Designing a minibinder against a zinc transport substrate-binding protein

A protein surface that mixes nonpolar side chains with histidines, lysines and carboxylates poses a double problem: a binder must cover the hydrophobic groups while compensating the polar ones for the water it displaces. The site considered here, on a zinc transport system substrate-binding protein from Flavobacteriaceae, is such a surface. All structures and binding outcomes below are computed rather than measured.

The target sequence is: MKHLILTFSLLAIVSCKDNKQQDTKTETVEHATETHNEHHEHEASSVYANAWTNDILLNNGSKWQADKTTNEGVQKIQNTINTHTASTLEEFHKLAQQLNDEKNYVVKNCSMEGPSHDNLHVWLHPLIEKINALLKVETVEDASRLEKSIKENVNAYSTYFQ

The starting design, a 70-residue minibinder, is: MSPSYSSLIWANYLENEMRDEDEEKQRMARIMASIFFDVADYLYDSGRISSETFHKLAKAFMAFIEEFLQ

A model of the two together, with the target as the first chain:
Amino acid sequence: MKHLILTFSLLAIVSCKDNKQQDTKTETVEHATETHNEHHEHEASSVYANAWTNDILLNNGSKWQADKTTNEGVQKIQNTINTHTASTLEEFHKLAQQLNDEKNYVVKNCSMEGPSHDNLHVWLHPLIEKINALLKVETVEDASRLEKSIKENVNAYSTYFQ
Amino acid sequence: MSPSYSSLIWANYLENEMRDEDEEKQRMARIMASIFFDVADYLYDSGRISSETFHKLAKAFMAFIEEFLQ
Repeated sequence: MKHLILTFSLLAIVSCKDNKQQDTKTETVEHATETHNEHHEHEASSVYANAWTNDILLNNGSKWQADKTTNEGVQKIQNTINTHTASTLEEFHKLAQQLNDEKNYVVKNCSMEGPSHDNLHVWLHPLIEKINALLKVETVEDASRLEKSIKENVNAYSTYFQ
Repeated sequence: MSPSYSSLIWANYLENEMRDEDEEKQRMARIMASIFFDVADYLYDSGRISSETFHKLAKAFMAFIEEFLQ
């Protein structure tokens, strides 16, 4: 299924003046937020759940070896999500900003390749969507649900990676 | 498979890195990234490049983008 590819590429080629390339590549953040705009982005089948666990694989029953910078970056994310004291909407938005910066460190510095890299992305992509949702969340109730889902995503890393 | 996640992950990273740049730079970076990842996704999906090659190209492309944004 090519659900993200075809619709947006051609728009970017046709028009350079408007930045409305509805393509998923450069508007990925916007597509994550467009999922957010579907009215039901708070449903259990999206950022409040961990369905990605049905898609990730182990390395023949063992954990994938992650590189040093990836493990260091994930440890920062783990420390942040497991020790924060956010309770107000503003505090949850600040938490989301810190998680976003720490996740960007992982993205920038990852040197993993092959199947370990593929499976890292199965874990990382839903985490990014959840962080994006937390950045834009409008209620403490939804922020708390997102925080729980983020914590579960993050803490599952050690099940699949070492 | 992996390339669709890669393209989405890098696009999110790019949006965060260029947030404070002027609108024309942001617009040009989006155009260049759209072209690059559409081509790279196509080549990977058609079996012409490996996942490892895709990743190396994406890293090099992001280094180019960082220089463009400077």

The binder's first helix lies against target helices bearing V107, H121, H125 and I128, while its third helix reaches the target's loop from C110 to G114 and the nearby H117 and D118. Each round mutates the running best, initially the starting design, and is judged against it. Mutations always refer to the binder and are carried forward only when the prediction improves.

Round 1 tests Y13L+D41A. Y13, in the first helix, rests against target N104, V107 and K108, whereas D41, in the second, has no lasting target contact. The pair is expected to hurt binding. Leucine keeps the same neighbors, and the binder shifts to form salt bridges with target K108 and E113. These may fail to repay the loss of the broad aromatic ring, although D41A could also contribute.

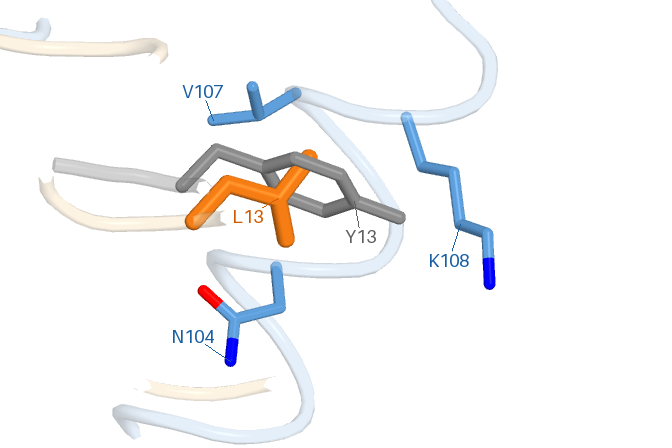
Y13L beside target N104, V107 and K108, with the old side chain gray, the new one orange and target residues blue. Dashes in these pictures mark polar contacts in a single prediction; a bond that most other predictions lack is treated as absent in the text.

Round 2 makes L8F+Y13W in the first helix, where L8 touches target H125 and Y13 covers target N104, V107 and K108. The predicted effect is negative. The phenylalanine extends to target I128 and E129, but the tryptophan retains only V107. Tyrosine may fit position 13 better than a smaller or larger residue, though neither replacement is tested alone.

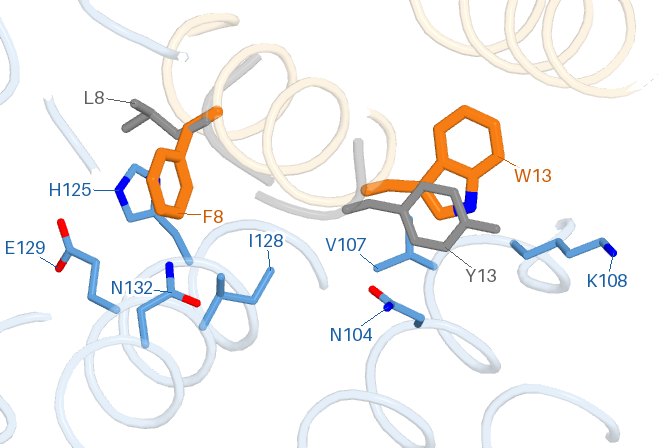
L8F+Y13W with target N104, V107, K108, H125, I128 and E129.

In round 3, A63D alters a third-helix alanine that does not engage the target. It is predicted to be tolerated, without benefit, and is not kept. Binder D63 and E66 both form salt bridges with target K108, perhaps gaining little more than they lose in hydration.

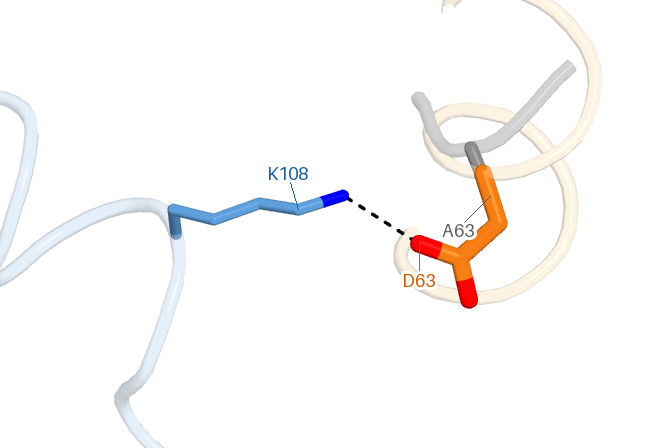
A63D with target K108.

Round 4 combines Y5F+R27L. The first-helix Y5 lies across target H121, V122 and H125, while the second-helix R27 has no regular partner on the target. This variant is less likely to bind, by the model. Phenylalanine preserves the ring's contacts, leaving it unclear whether the missing hydroxyl or the change at position 27 is responsible.

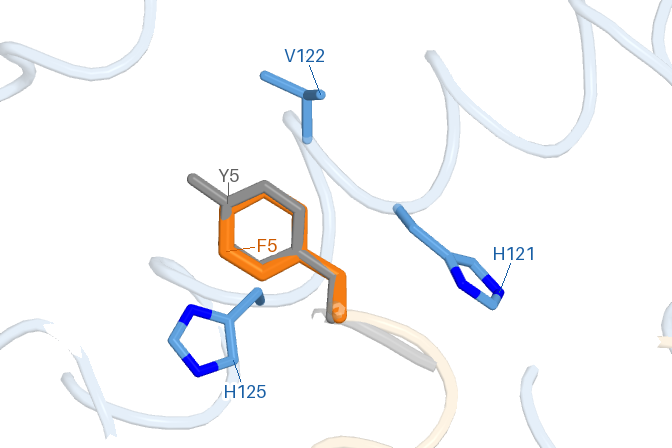
Y5F with target H121, V122 and H125, the old binder laid onto the new pose.

Round 5 introduces I9S+S51E. I9, in the first helix, sits among target V107, H121, L124, H125 and I128, and S51, in the third, hydrogen bonds to target D118. The combination is predicted to be severely damaging, and the binder can no longer be placed reliably. Serine would leave a largely nonpolar patch unfilled, and glutamate would bring a negative charge toward D118; either could account for the loss.

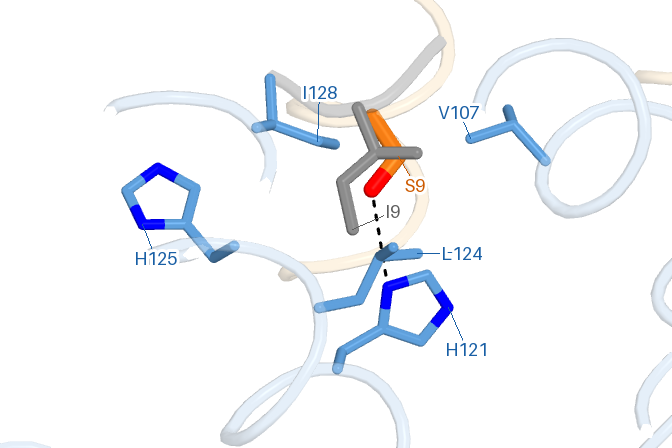
I9S with target V107, H121, L124, H125 and I128.

Round 6 shortens a second-helix residue with no persistent target contact, through I31V. The computed effect is neutral, so isoleucine stays. Valine also finds no partner, and new contacts from binder S34 and F37 to target L11 and L10, respectively, bring no evident advantage.

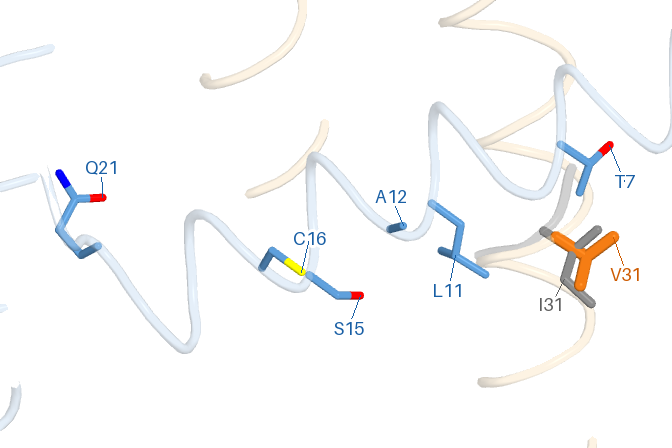
I31V with target T7, L11, A12 and S15.

Round 7 applies S34E+F37L to second-helix residues that, in the running best, do not consistently meet the target. The pair is computed to be unfavorable. The glutamate now touches target F8, while the leucine remains unengaged. These contacts do not explain the decline, which might arise within the binder's own fold.

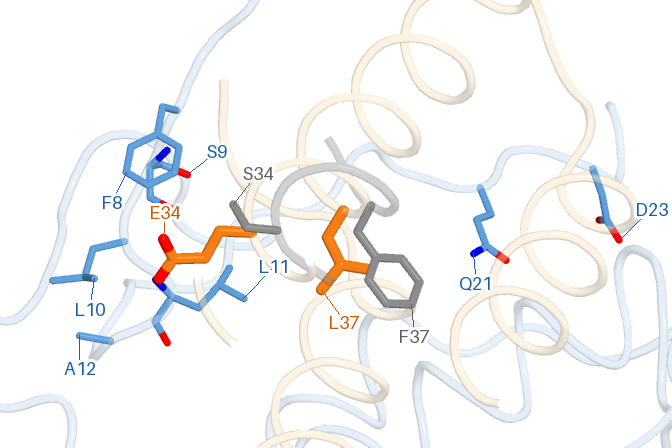
S34E+F37L with target F8, S9, L10 and L11.

Round 8 tests R30M+F37W, again at second-helix positions lacking stable target contacts. The predicted effect is strongly negative, with no well-defined complex. Since neither original residue holds the target, an indirect cause is plausible, such as tryptophan disturbing the arrangement of the binder's helices.

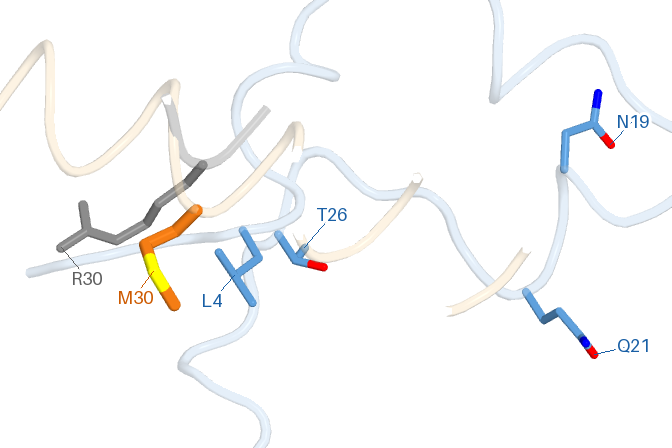
R30M with target L4, N19, Q21 and T26.

In round 9, N12L replaces a first-helix asparagine that hydrogen bonds to target K103 and N132 and leans on I128. This single mutation is expected to hurt greatly, and the binding geometry becomes uncertain. Leucine is similar in size but its side chain cannot hydrogen bond, which suggests that the polar partners here matter more than added hydrophobic surface.

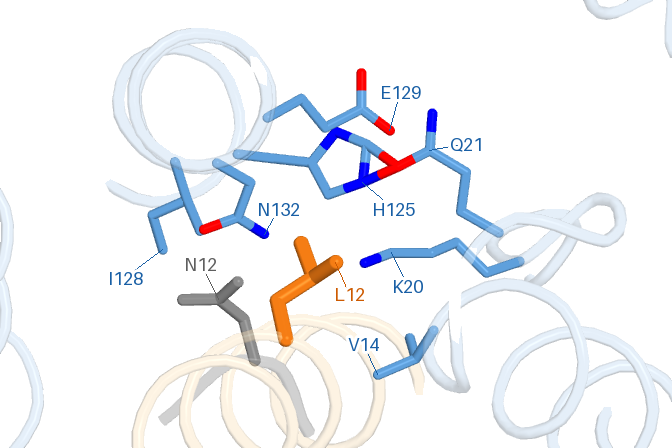
N12L with target H125, I128, E129 and N132.

Round 10 makes Y5L+K59R. Y5 covers target H121, V122 and H125, and the third-helix K59 hydrogen bonds to the backbone of target K108 and C110. The pair is predicted to be advantageous, and both mutations enter the running best. In a shifted pose, leucine keeps the tyrosine's neighbors and arginine bonds to the C110 backbone. A compact side chain may settle more easily beside the histidines, or the guanidinium group may suit the target loop; the two effects cannot be separated.

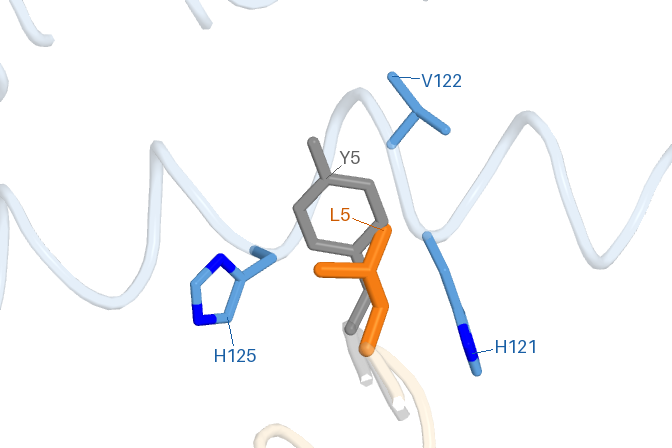
Y5L with target H121, V122 and H125.

Round 11 introduces L57E+A60E at third-helix positions with no sustained target contact. By the model, the variant is far less likely to bind. Binder E57 only grazes target I13, and E60 has no partner. Placing charges at nonpolar positions may destabilize the helical bundle that presents the interface.

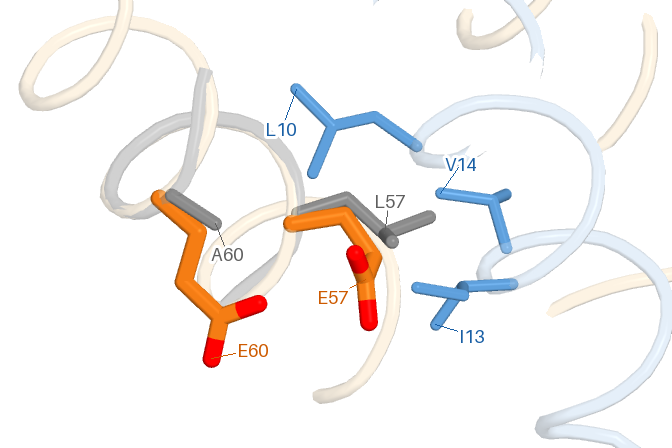
L57E+A60E with target L10, I13 and V14, the old binder laid onto the new pose.

Round 12 pairs I9L+H55N. I9 occupies the patch around target V107, L124 and I128, while the third-helix H55 rests against target H117 and hydrogen bonds to it. The result is computed to be highly unfavorable, and no dependable pose emerges. The patch may need the particular branching of isoleucine, consistent with round 5, but both rounds include another interface mutation.

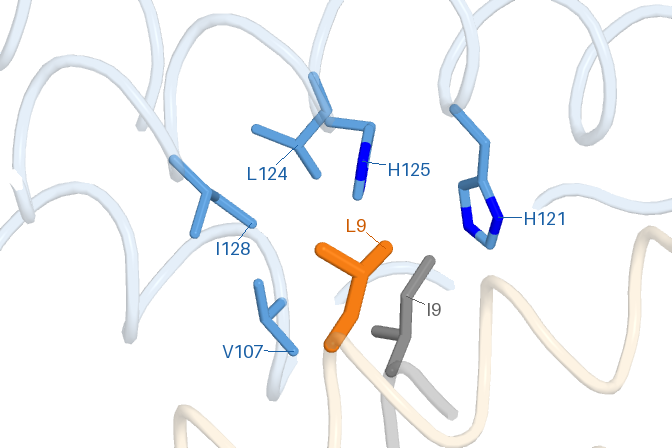
I9L with target V107, H121, L124, H125 and I128.

Round 13 tests N12D+I31Y. N12 hydrogen bonds to target K103 and N132 and touches I128, whereas I31 has no settled contact. The mutations are expected to help, and both are carried forward. Aspartate forms a salt bridge with K103 while preserving the other contacts, and binder N16 now meets target N104. Because the new tyrosine stays unengaged, the charge pair is the likelier cause. It is not isolated, but it agrees with the need for polarity inferred from N12L.

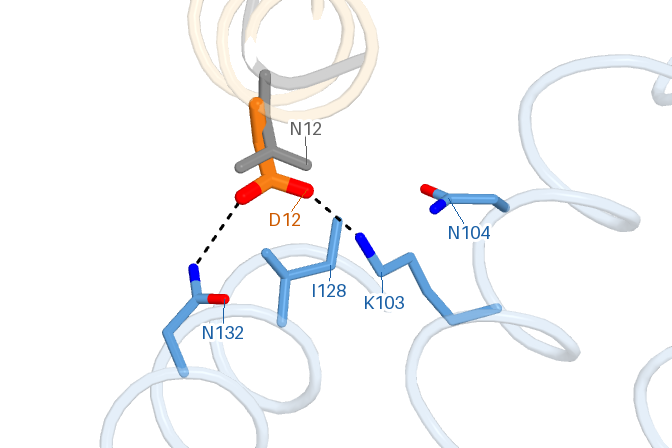
N12D with target K103, N104, I128 and N132.

In round 14, R27E reverses a second-helix charge away from the interface. Predicted binding is essentially unchanged, and the mutation is dropped. Glutamate is equally remote from the target, and a contact between binder A11 and target L11 disappears at no apparent cost.

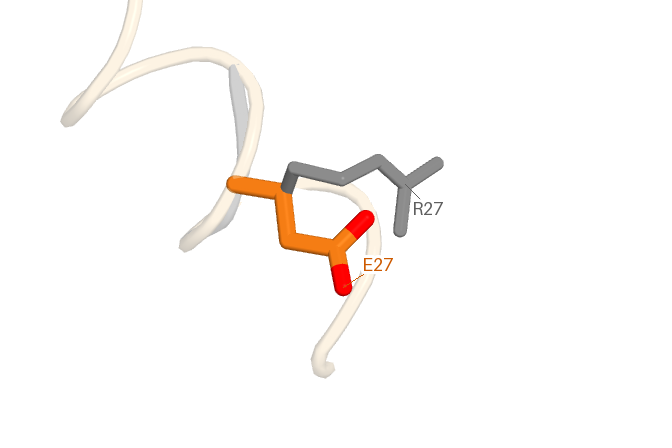
R27E, the old binder laid onto the new pose, with no target residue close enough to draw.

Round 15 examines A60E alone, at an alanine that makes no regular target contact. The predicted effect is negative. Glutamate gains no partner, and binder A11 again leaves target L11, a loss that seemed harmless in round 14. The cost may therefore lie within the binder. The larger decline in round 11 suggests that L57E adds damage, although the backgrounds differ.

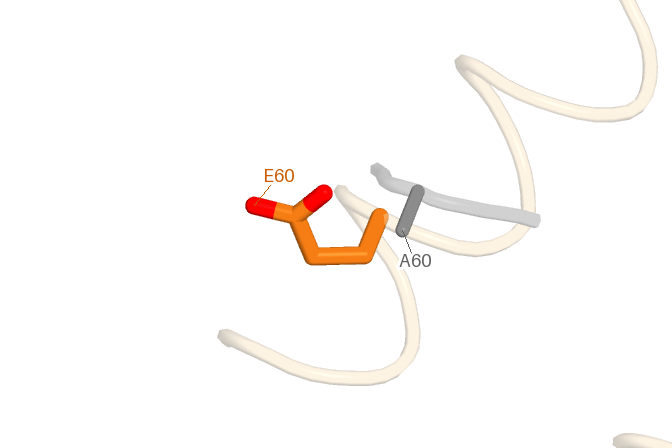
A60E, with no target residue close enough to draw.

Round 16 makes L5M+E66P. L5 lies against target H121, V122 and H125, and the third-helix E66 brushes target K108. The pair is predicted to be damaging. Methionine retains the leucine's contacts, proline makes none, and binder R19 gains a salt bridge to target D101. Proline's tendency to break helices is a reasonable explanation, though the more flexible methionine may share responsibility.

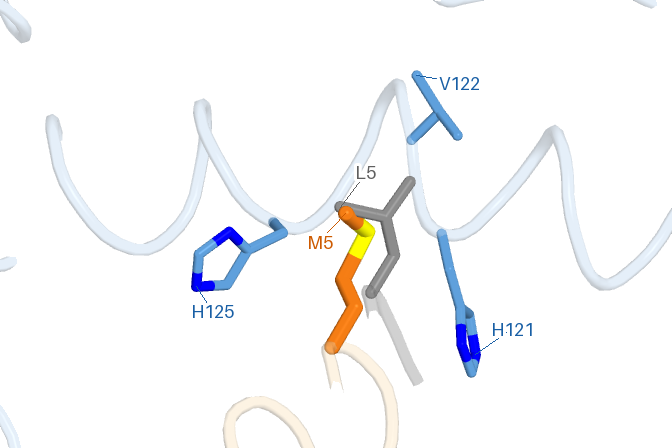
L5M with target H121, V122 and H125.

In round 17, H55D replaces a histidine that now hydrogen bonds to the target's C110 backbone as well as bonding to and resting on target H117. The mutation is computed to be favorable and joins the running best. Aspartate keeps the H117 interactions, touches target E113 and hydrogen bonds to the target's G114 backbone. Binder S51, E52 and K56 gain contacts with this loop, while binder S6 loses its hydrogen bond to target H121. A short hydrogen-bond acceptor seems to seat the helix better, enough to outweigh the nearby negative charge of target D118.

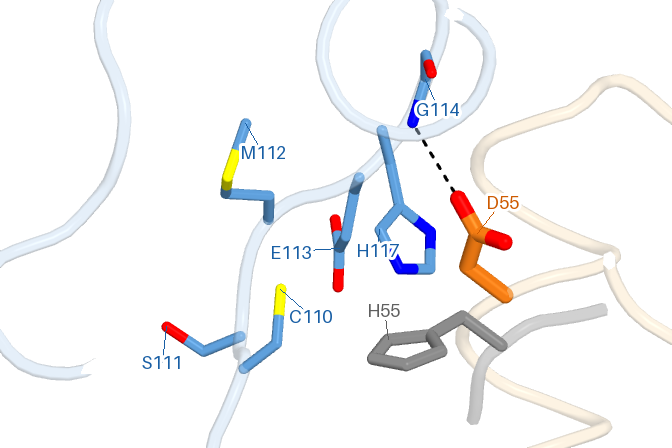
H55D with target C110, E113, G114 and H117.

Round 18 combines E15D+A33F. The first-helix E15 only skims target K17, and the second-helix A33 has no lasting contact. The pair is expected neither to help nor to hurt and is not retained. Neither new residue engages the target, suggesting that the K17 contact contributes little.

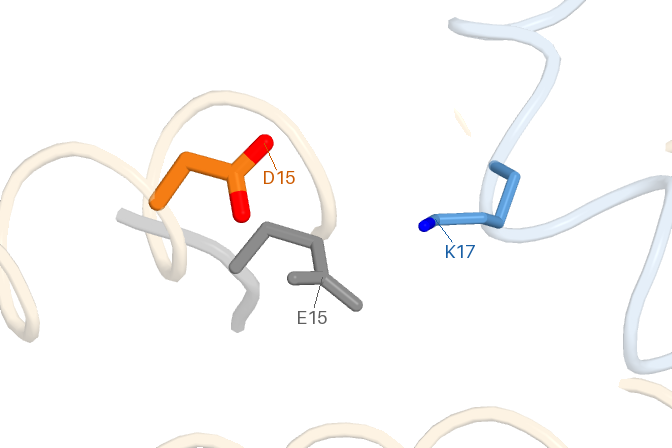
E15D with target K17.

Round 19 tests D38N+E52F. D38, in the second helix, touches target L6, and E52, in the third, lies along target E113 and G114. The model makes this variant less likely to bind. Asparagine loses L6, and phenylalanine keeps only E113. Although hydrogen bonds appear elsewhere, binder S51 and D55 both lose target G114, so the bulky ring may unseat the helix from the loop. A contribution from D38N cannot be excluded.

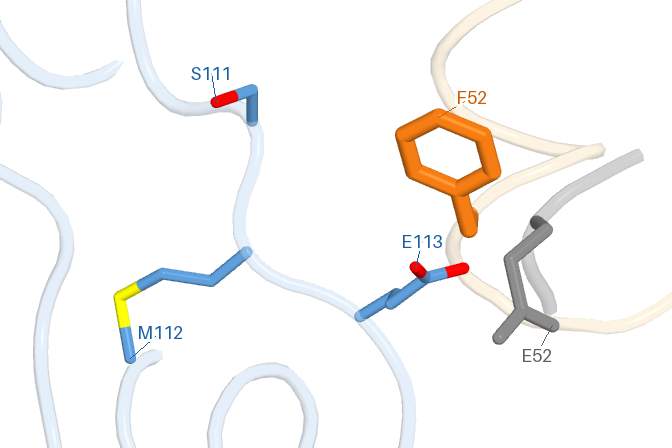
E52F with target S111, M112 and E113, the old binder laid onto the new pose.

The best design overall carries Y5L+N12D+I31Y+H55D+K59R. By the model, it is far more likely to bind than the starting design, and its interface is predicted with confidence. Its sequence is: MSPSLSSLIWADYLENEMRDEDEEKQRMARYMASIFFDVADYLYDSGRISSETFDKLARAFMAFIEEFLQ

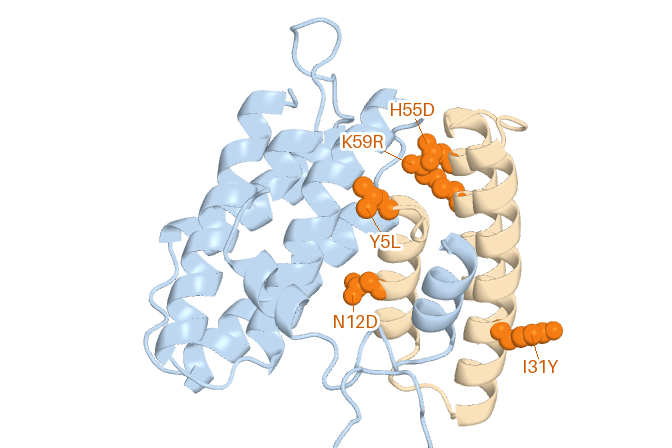
The whole final complex, with the target pale blue, the binder pale orange and side chains that differ from the start as orange spheres.

Against this target, the predictions favor a first helix with a nonpolar center and a polar edge. Isoleucine at binder position 9 fills the patch around target V107, L124 and I128, flanked by binder L5, L8, W10 and Y13. Leucine at position 5 and tyrosine at 13 appear preferable to the alternatives tried, although the evidence, as for position 9, comes from paired mutations. Position 12 calls for a hydrogen-bonding side chain, apparently best an aspartate that pairs with target K103 while still reaching N132.

On the third helix, the predictions favor polar complementarity. The clearest preference is for aspartate at binder position 55, bonding to target G114 and H117. Around it, binder S51 hydrogen bonds to target D118, binder E52 lines the loop, binder K56 and R59 pair with target E113, and binder E66 pairs with target K108. Added salt bridges alone do not ensure a predicted gain. The predictions disfavor leucine at position 12 and glutamate at 60 and, less certainly, replacement of I9, glutamate at 51 or 57, an aromatic ring at 52, proline at 66 and replacement of F37. Some of these positions hardly meet the target, so the fold behind the interface probably needs as much care as the contacts themselves.